User: The target is a DUF1893 domain-containing protein from a Bacillota bacterium.

Target sequence: MTQVNDLELAKTELLTGDYALVIVKDGEVLFASKENSIGPIYQAVRQFGKTLEGASAADKVVGKAAALFCKTVGIKAVFARLISETAVEILTAAGIELEFDKSCPYILNRTRDGMCPIERLALDVDDGMALLEKVGRFLGDIR

Starting binder sequence: QQEEEVELDREEFREFMSSHGYTFLENIDFAYDMYQELGMTRFTEEQLDHIVEVFREFFGPDGSYFLNQ

All structures and binding effects discussed here are predicted by computer, not measured.

What does V54→I + F59→Y, in the binder's third helix, do?

Reply: This variant is disfavored by the calculation. It adds a methylene at 54 and a hydroxyl at 59, but neither it nor the starting design docks in a reliable pose, so contacts cannot explain the result. The starting design remains the baseline.

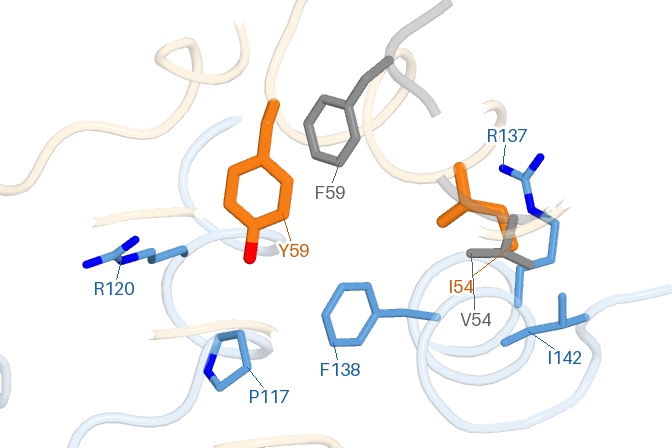
V54→I + F59→Y near target P117, R137 and F138, with old side chains gray, new ones orange and target residues blue. Each close-up shows one of several predicted models, with close polar atoms joined by dashes; the text counts only contacts that most of the models share.

User: What about M34→Y + V54→S?

Reply: The pair is predicted to impair binding and is dropped. It puts an aromatic ring on the second helix and a small polar group on the third. The binder's placement stays too uncertain to blame either.

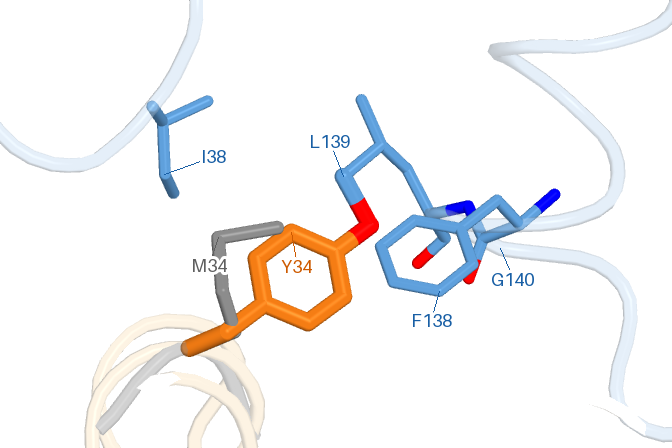
M34→Y near target I38, F138 and L139, with the old binder overlaid on the new pose.

User: And L67→W, in the binder's C-terminal tail?

Reply: It is predicted to be deleterious, so L67 stays. Even with the much larger hydrophobic side chain, no dependable binding mode emerges, and the cause is unclear.

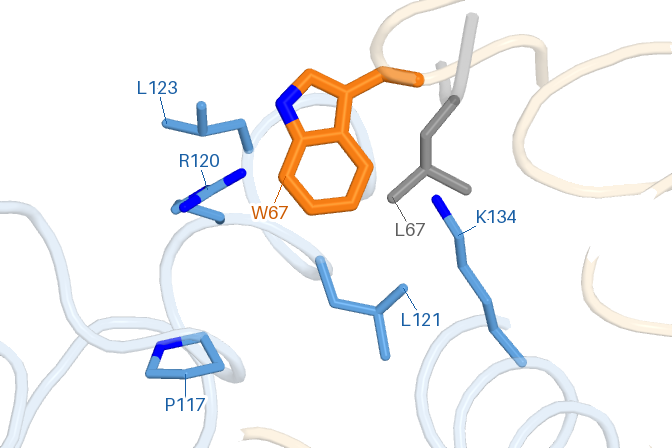
L67→W near target R120, L121 and L123.

User: How does M34→V + M40→R fare?

Reply: It is predicted to improve binding and becomes the baseline. The binder now takes a defined pose. V34 rests against target P117 and F138. R40, in the loop after the second helix, lies on target L139, hydrogen-bonds to its backbone and forms a salt bridge with D141. A compact valine plausibly suits the two rings, while arginine offers both a nonpolar stem and a polar tip. Their separate contributions are unknown.

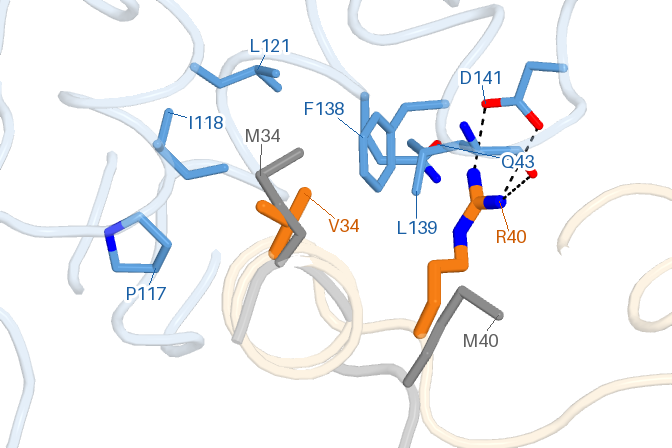
M34→V + M40→R with target P117, F138, L139 and D141.

User: What happens with Y32→F?

Reply: The replacement is predicted to be neutral and is not kept. Position 32 is on the second helix, but neither ring holds a lasting contact with the target, so the hydroxyl seems to matter little.

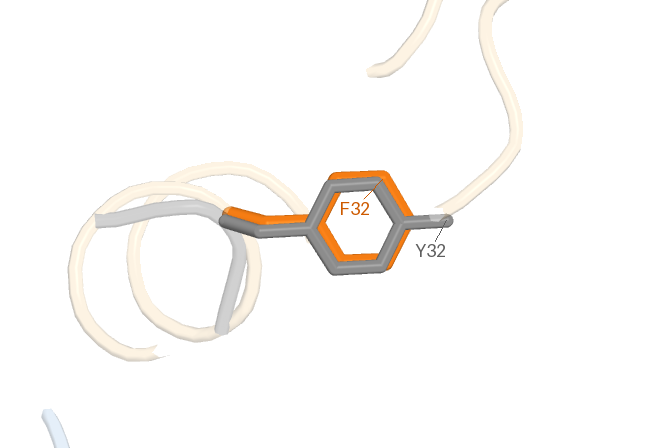
Y32→F, with no target residue close enough to draw.

User: And E4→P, near the binder's N-terminus?

Reply: This is predicted to leave binding about the same, and E4 stays. Neither residue engages the target consistently. Elsewhere, the backbone of binder Q36 gains a hydrogen bond to target R110 and binder L67 meets target L121, without evident benefit.

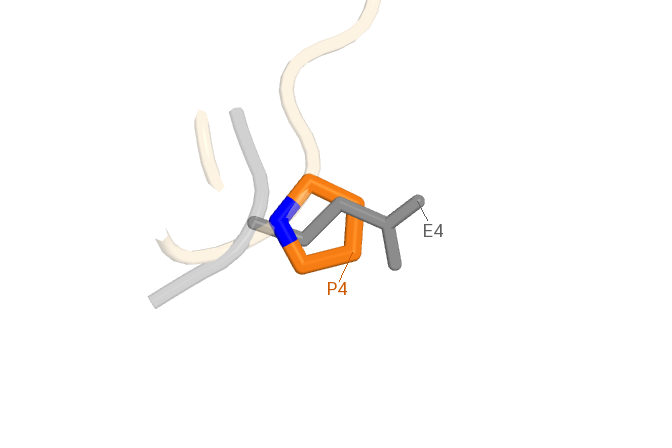
E4→P, with no target residue within drawing range.

User: What does E57→R + F58→V do?

Reply: The calculation disfavors it, and it is set aside. On the baseline's third helix, E57 forms a salt bridge with target R137, and F58 lies against target K134 and F138. The variant no longer docks reliably. Placing a positive charge opposite R137 and shrinking the neighboring side chain could each contribute.

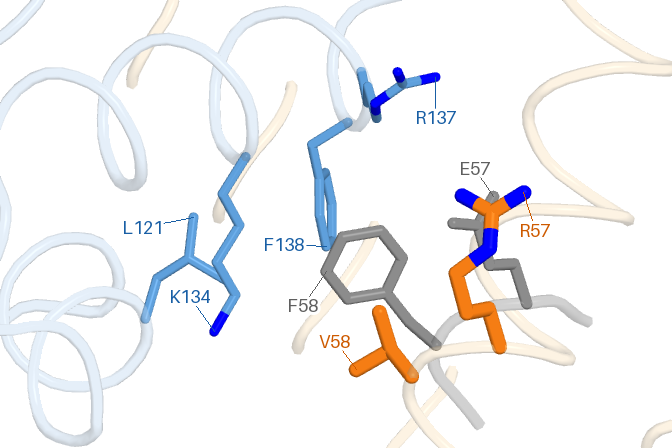
E57→R + F58→V near target K134, R137 and F138.

User: What about F58→L alone?

Reply: This is favored by the calculation and becomes the baseline. Leucine keeps the contact with target F138 but gives up K134. Binder A31 also leaves F138, Y35 leaves L139, and R40 loses its salt bridge with D141. Those losses do not explain an improvement, though leucine may fit beside F138 more easily than a rigid ring.

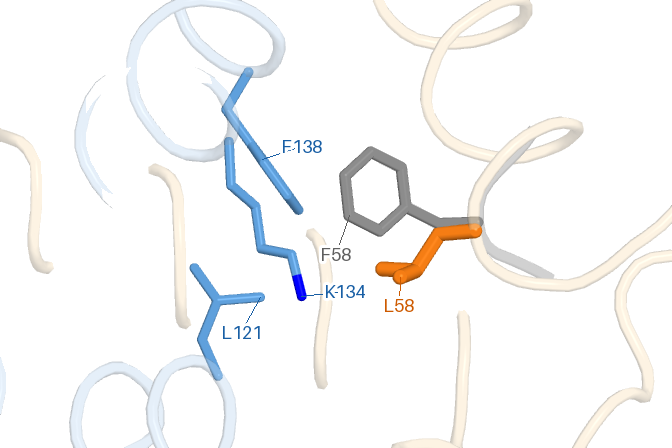
F58→L with target L121, K134 and F138.

User: How does F30→S + D33→L turn out?

Reply: It is predicted to impair binding and is not adopted. On the second helix, F30 spans target P117, R120 and L121, whereas serine reaches only P117. D33 also lies on P117, but leucine merely grazes target R110. The binder shifts, gaining contacts with target F138 and D141, while its E37 loses its hydrogen bonds to target S37 and its packing on P117. Removing the broad ring may loosen this side of the interface, although neither replacement is isolated.

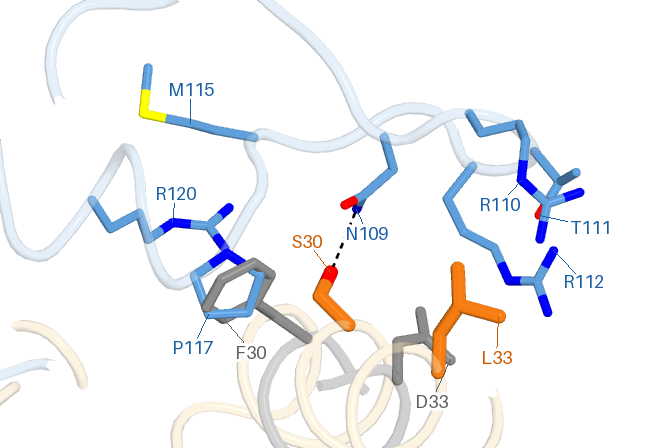
F30→S + D33→L near target R110, P117 and R120, with the old binder overlaid on the new pose.

User: And D33→H + Y35→L?

Reply: The pair is strongly disfavored by the calculation and is dropped. Histidine stays on target P117, as aspartate does. Leucine keeps Y35's packing against target F138, but has no hydroxyl to bond to that residue's backbone. Binder H50 also loses its hydrogen bond to the backbone of target R137, while V34 regains P117. The missing backbone bonds are a likely cause, though H33 may share the blame.

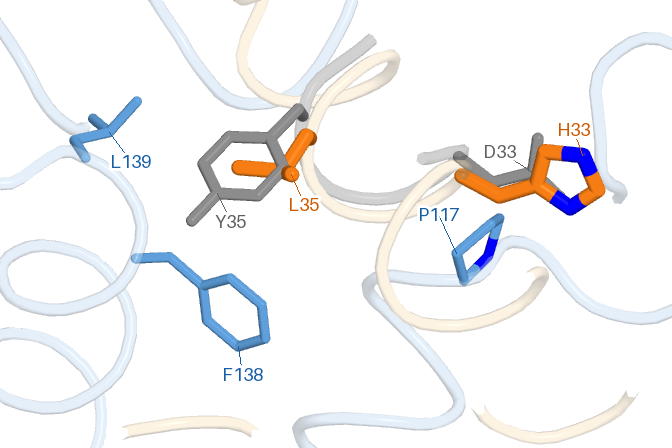
D33→H + Y35→L with target P117, F138 and L139.

User: What is the effect of R40→L + V54→I?

Reply: It is predicted to be highly deleterious, so the baseline stands. Isoleucine touches target F138 just as valine does, but L40 abandons both the packing and the backbone hydrogen bond at target L139, meeting I142 instead. Binder L38 loses target I118, and H50 loses its bonds to R137 and R143. New contacts with target D141 and I142, near the end of the chain, apparently cannot compensate.

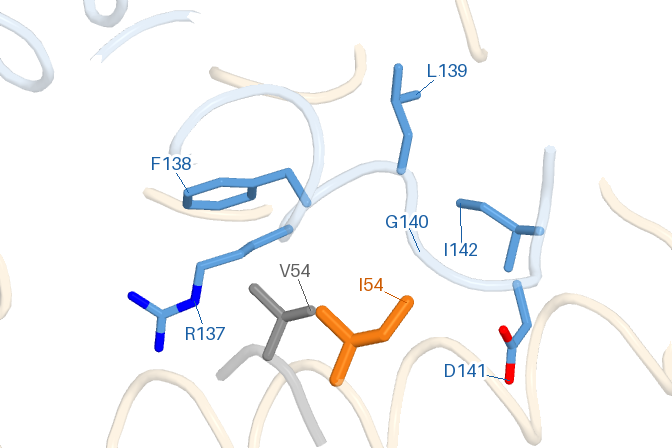
V54→I near target R137, F138 and I142.

User: What about R40→F by itself?

Reply: This is predicted to impair binding severely, and R40 is retained. Phenylalanine still lies on target L139 but cannot hydrogen-bond to its backbone, and binder H50 loses contact with target R143. Together with the leucine variant, this suggests that position 40 needs a hydrogen-bond donor as well as nonpolar surface.

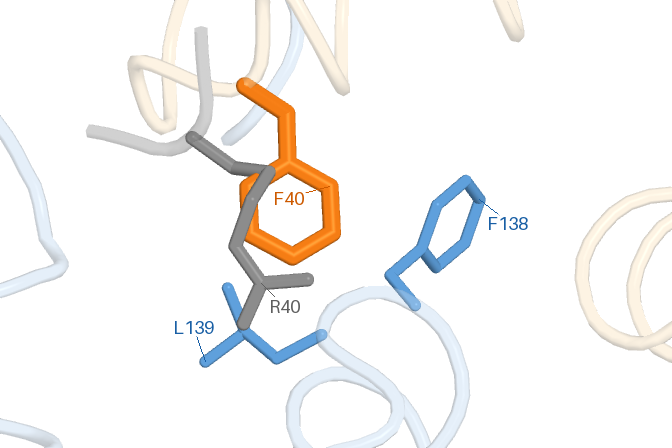
R40→F beside target F138 and L139.

User: How does V54→T + L67→Y do?

Reply: The calculation strongly disfavors it, and neither replacement is kept. Threonine trades valine's packing on target F138 for a hydrogen bond to the R137 backbone. Y67 leaves leucine's contact with target R120, lies on L121, and hydrogen-bonds to the L121 backbone and to K134. Added hydrogen bonds need not pay off, since polar groups must shed water to form them. Losing nonpolar contact with F138 may be costly, but the two effects cannot be separated.

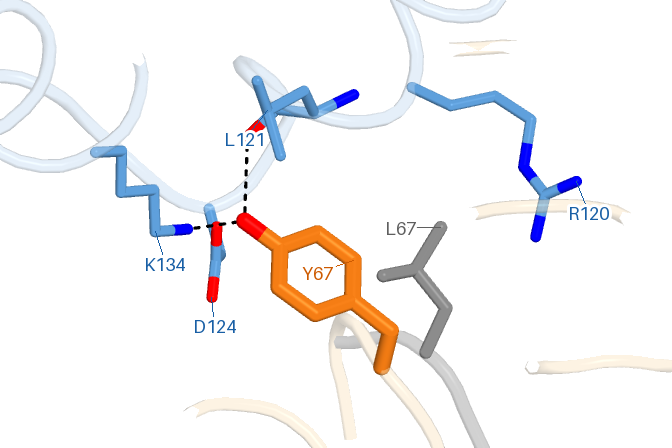
L67→Y with target R120, L121 and K134.

User: And V54→A?

Reply: It is predicted to be deleterious, so valine stays. Alanine touches target R137 instead of F138, and binder H50 loses its bond to the R137 backbone. Binder F30 and A31 pick up F138, and V34 picks up P117, without making up the difference. Valine's branched side chain probably fills the space beside F138 better than a lone methyl group.

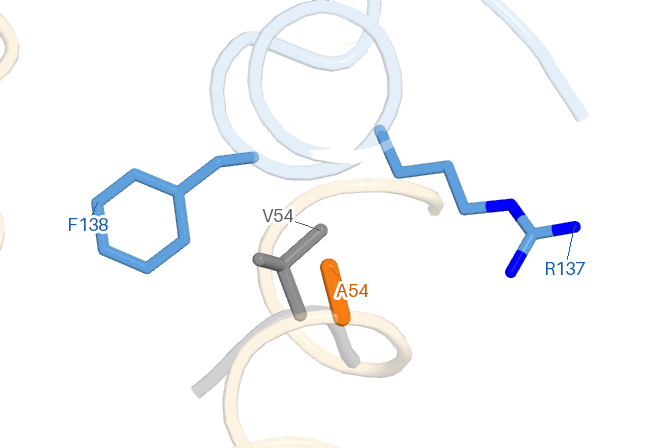
V54→A beside target R137 and F138.

User: What comes of F30→M + V34→I?

Reply: Binding is predicted to be greatly impaired, and the baseline is unchanged. F30 covers target P117, R120 and L121, and V34 touches F138, but with methionine and isoleucine the binder has no reliable pose. Both are still hydrophobic, so shape seems to matter here. The cause could be the missing ring, the extra bulk at 34, or both.

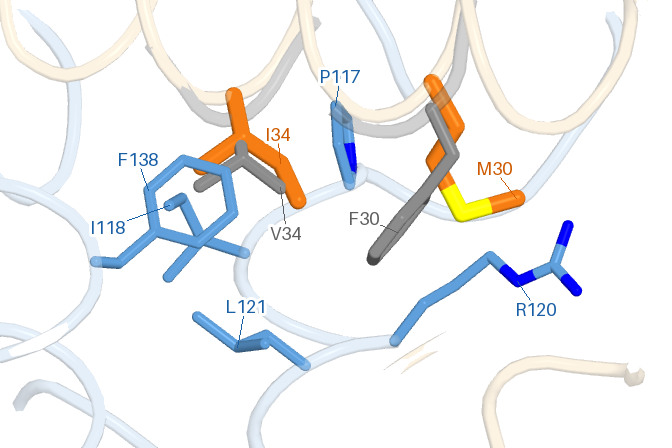
F30→M + V34→I near target P117, R120, L121 and F138.

User: What does H50→N do?

Reply: The replacement is predicted to be beneficial and joins the baseline. On the third helix, H50 hydrogen-bonds to the backbone of target R137 and to R143, and lies against G140 and R143. Asparagine gives up G140 and R143, but bonds to the backbones of both R137 and F138, with a further hydrogen bond to R137. Its small amide seems well matched to the exposed carbonyls where this target helix ends.

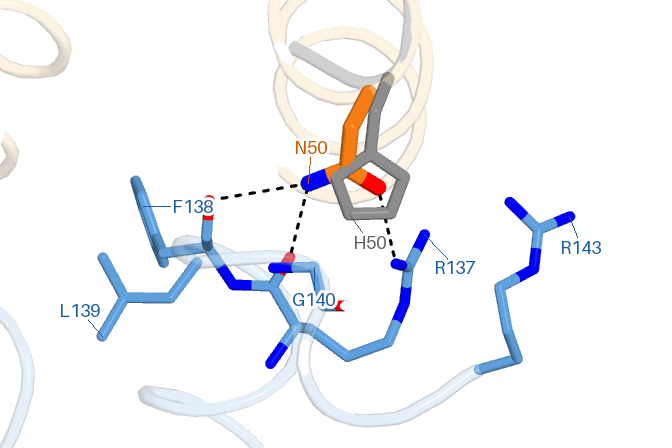
H50→N with target R137, F138, G140 and R143.

User: And Q36→N + L38→I, on the second helix?

Reply: This variant is predicted to be very deleterious and is discarded. Position 36 keeps its backbone hydrogen bond to target R110. Binder L38 nestles among target I38, I118, V135, F138 and L139, but isoleucine reaches only I118 and L139. Binder N50 also loses its bond to the F138 backbone. New contacts from binder E37 to target C116 and from E53 to R137 do not offset this. Isoleucine branches closer to the backbone and probably fills the pocket poorly, though an effect of N36 cannot be excluded.

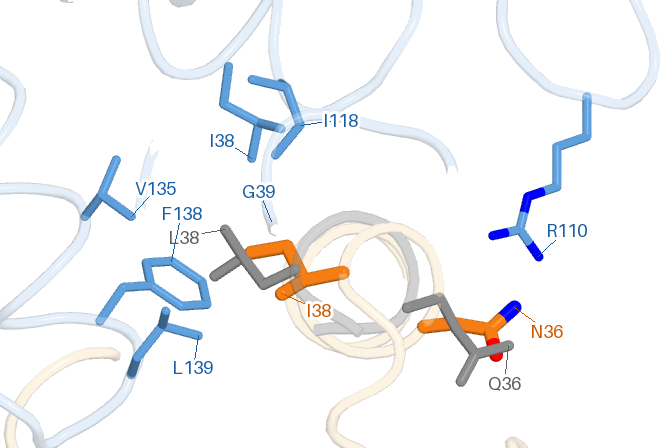
Q36→N + L38→I with target I38, R110, I118, V135, F138 and L139.

User: How about I51→A + E53→D?

Reply: The pair is favored by the calculation and becomes the baseline. Both replacements shorten side chains on the third helix. Position 51 has no persistent target contact before or after. E53 brushes target R137 and R143, and aspartate brushes only R137. These contacts do not account for the gain, and neither replacement can be credited alone.

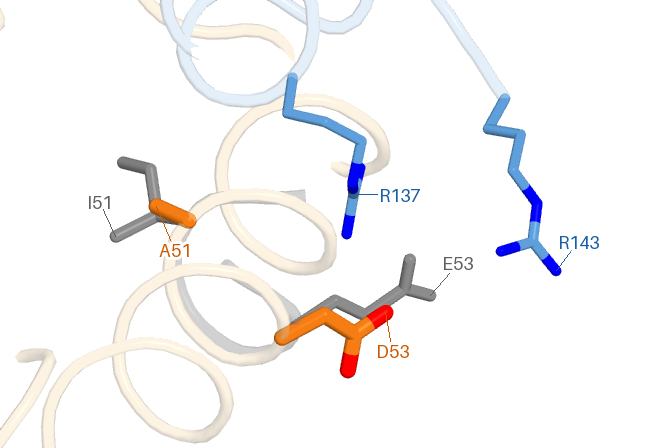
I51→A + E53→D near target R137 and R143.

User: Which design is best overall?

Reply: It is this latest baseline, carrying M34→V + M40→R + H50→N + I51→A + E53→D + F58→L. It is predicted to bind far better than the starting design, with a confidently modelled interface.

Final binder sequence: QQEEEVELDREEFREFMSSHGYTFLENIDFAYDVYQELGRTRFTEEQLDNAVDVFRELFGPDGSYFLNQ

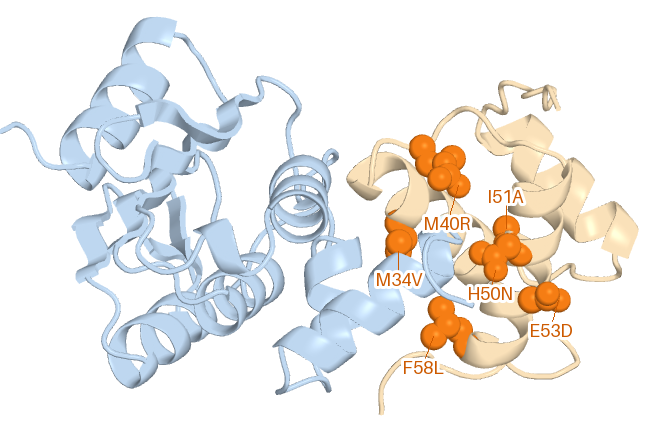
The final complex, with the target pale blue, the binder pale orange and side chains that differ from the start shown as orange spheres.

User: What does this target want from a binder?

Reply: The predictions favor closely fitted hydrophobic side chains around target F138, supplied by binder V34, V54 and L58, with L38 reaching target V135 and L139. They also favor hydrogen-bond donors for the target's backbone from R137 to L139: binder N50, Y35 and R40.

Along the neighboring target helix, the modelled interface has an aromatic F30 across P117, R120 and L121, with binder D33 on P117 and the tail's L67 and N68 on R120 and L123. Acidic side chains meet the target's arginines: binder E57 pairs with R137, and E37 pairs with R110 while hydrogen-bonding to S37.

The clearest things to avoid, by these predictions, are a purely hydrophobic residue at binder position 40 and shrinking V54 to alanine. Paired replacements also caution, less decisively, against removing the F30 ring or Y35 hydroxyl, swapping in isoleucine at 34, 38 or 54, making 54 polar, or putting a positive charge at 57. Fit and well-placed backbone hydrogen bonds appear to matter more than simply adding contacts.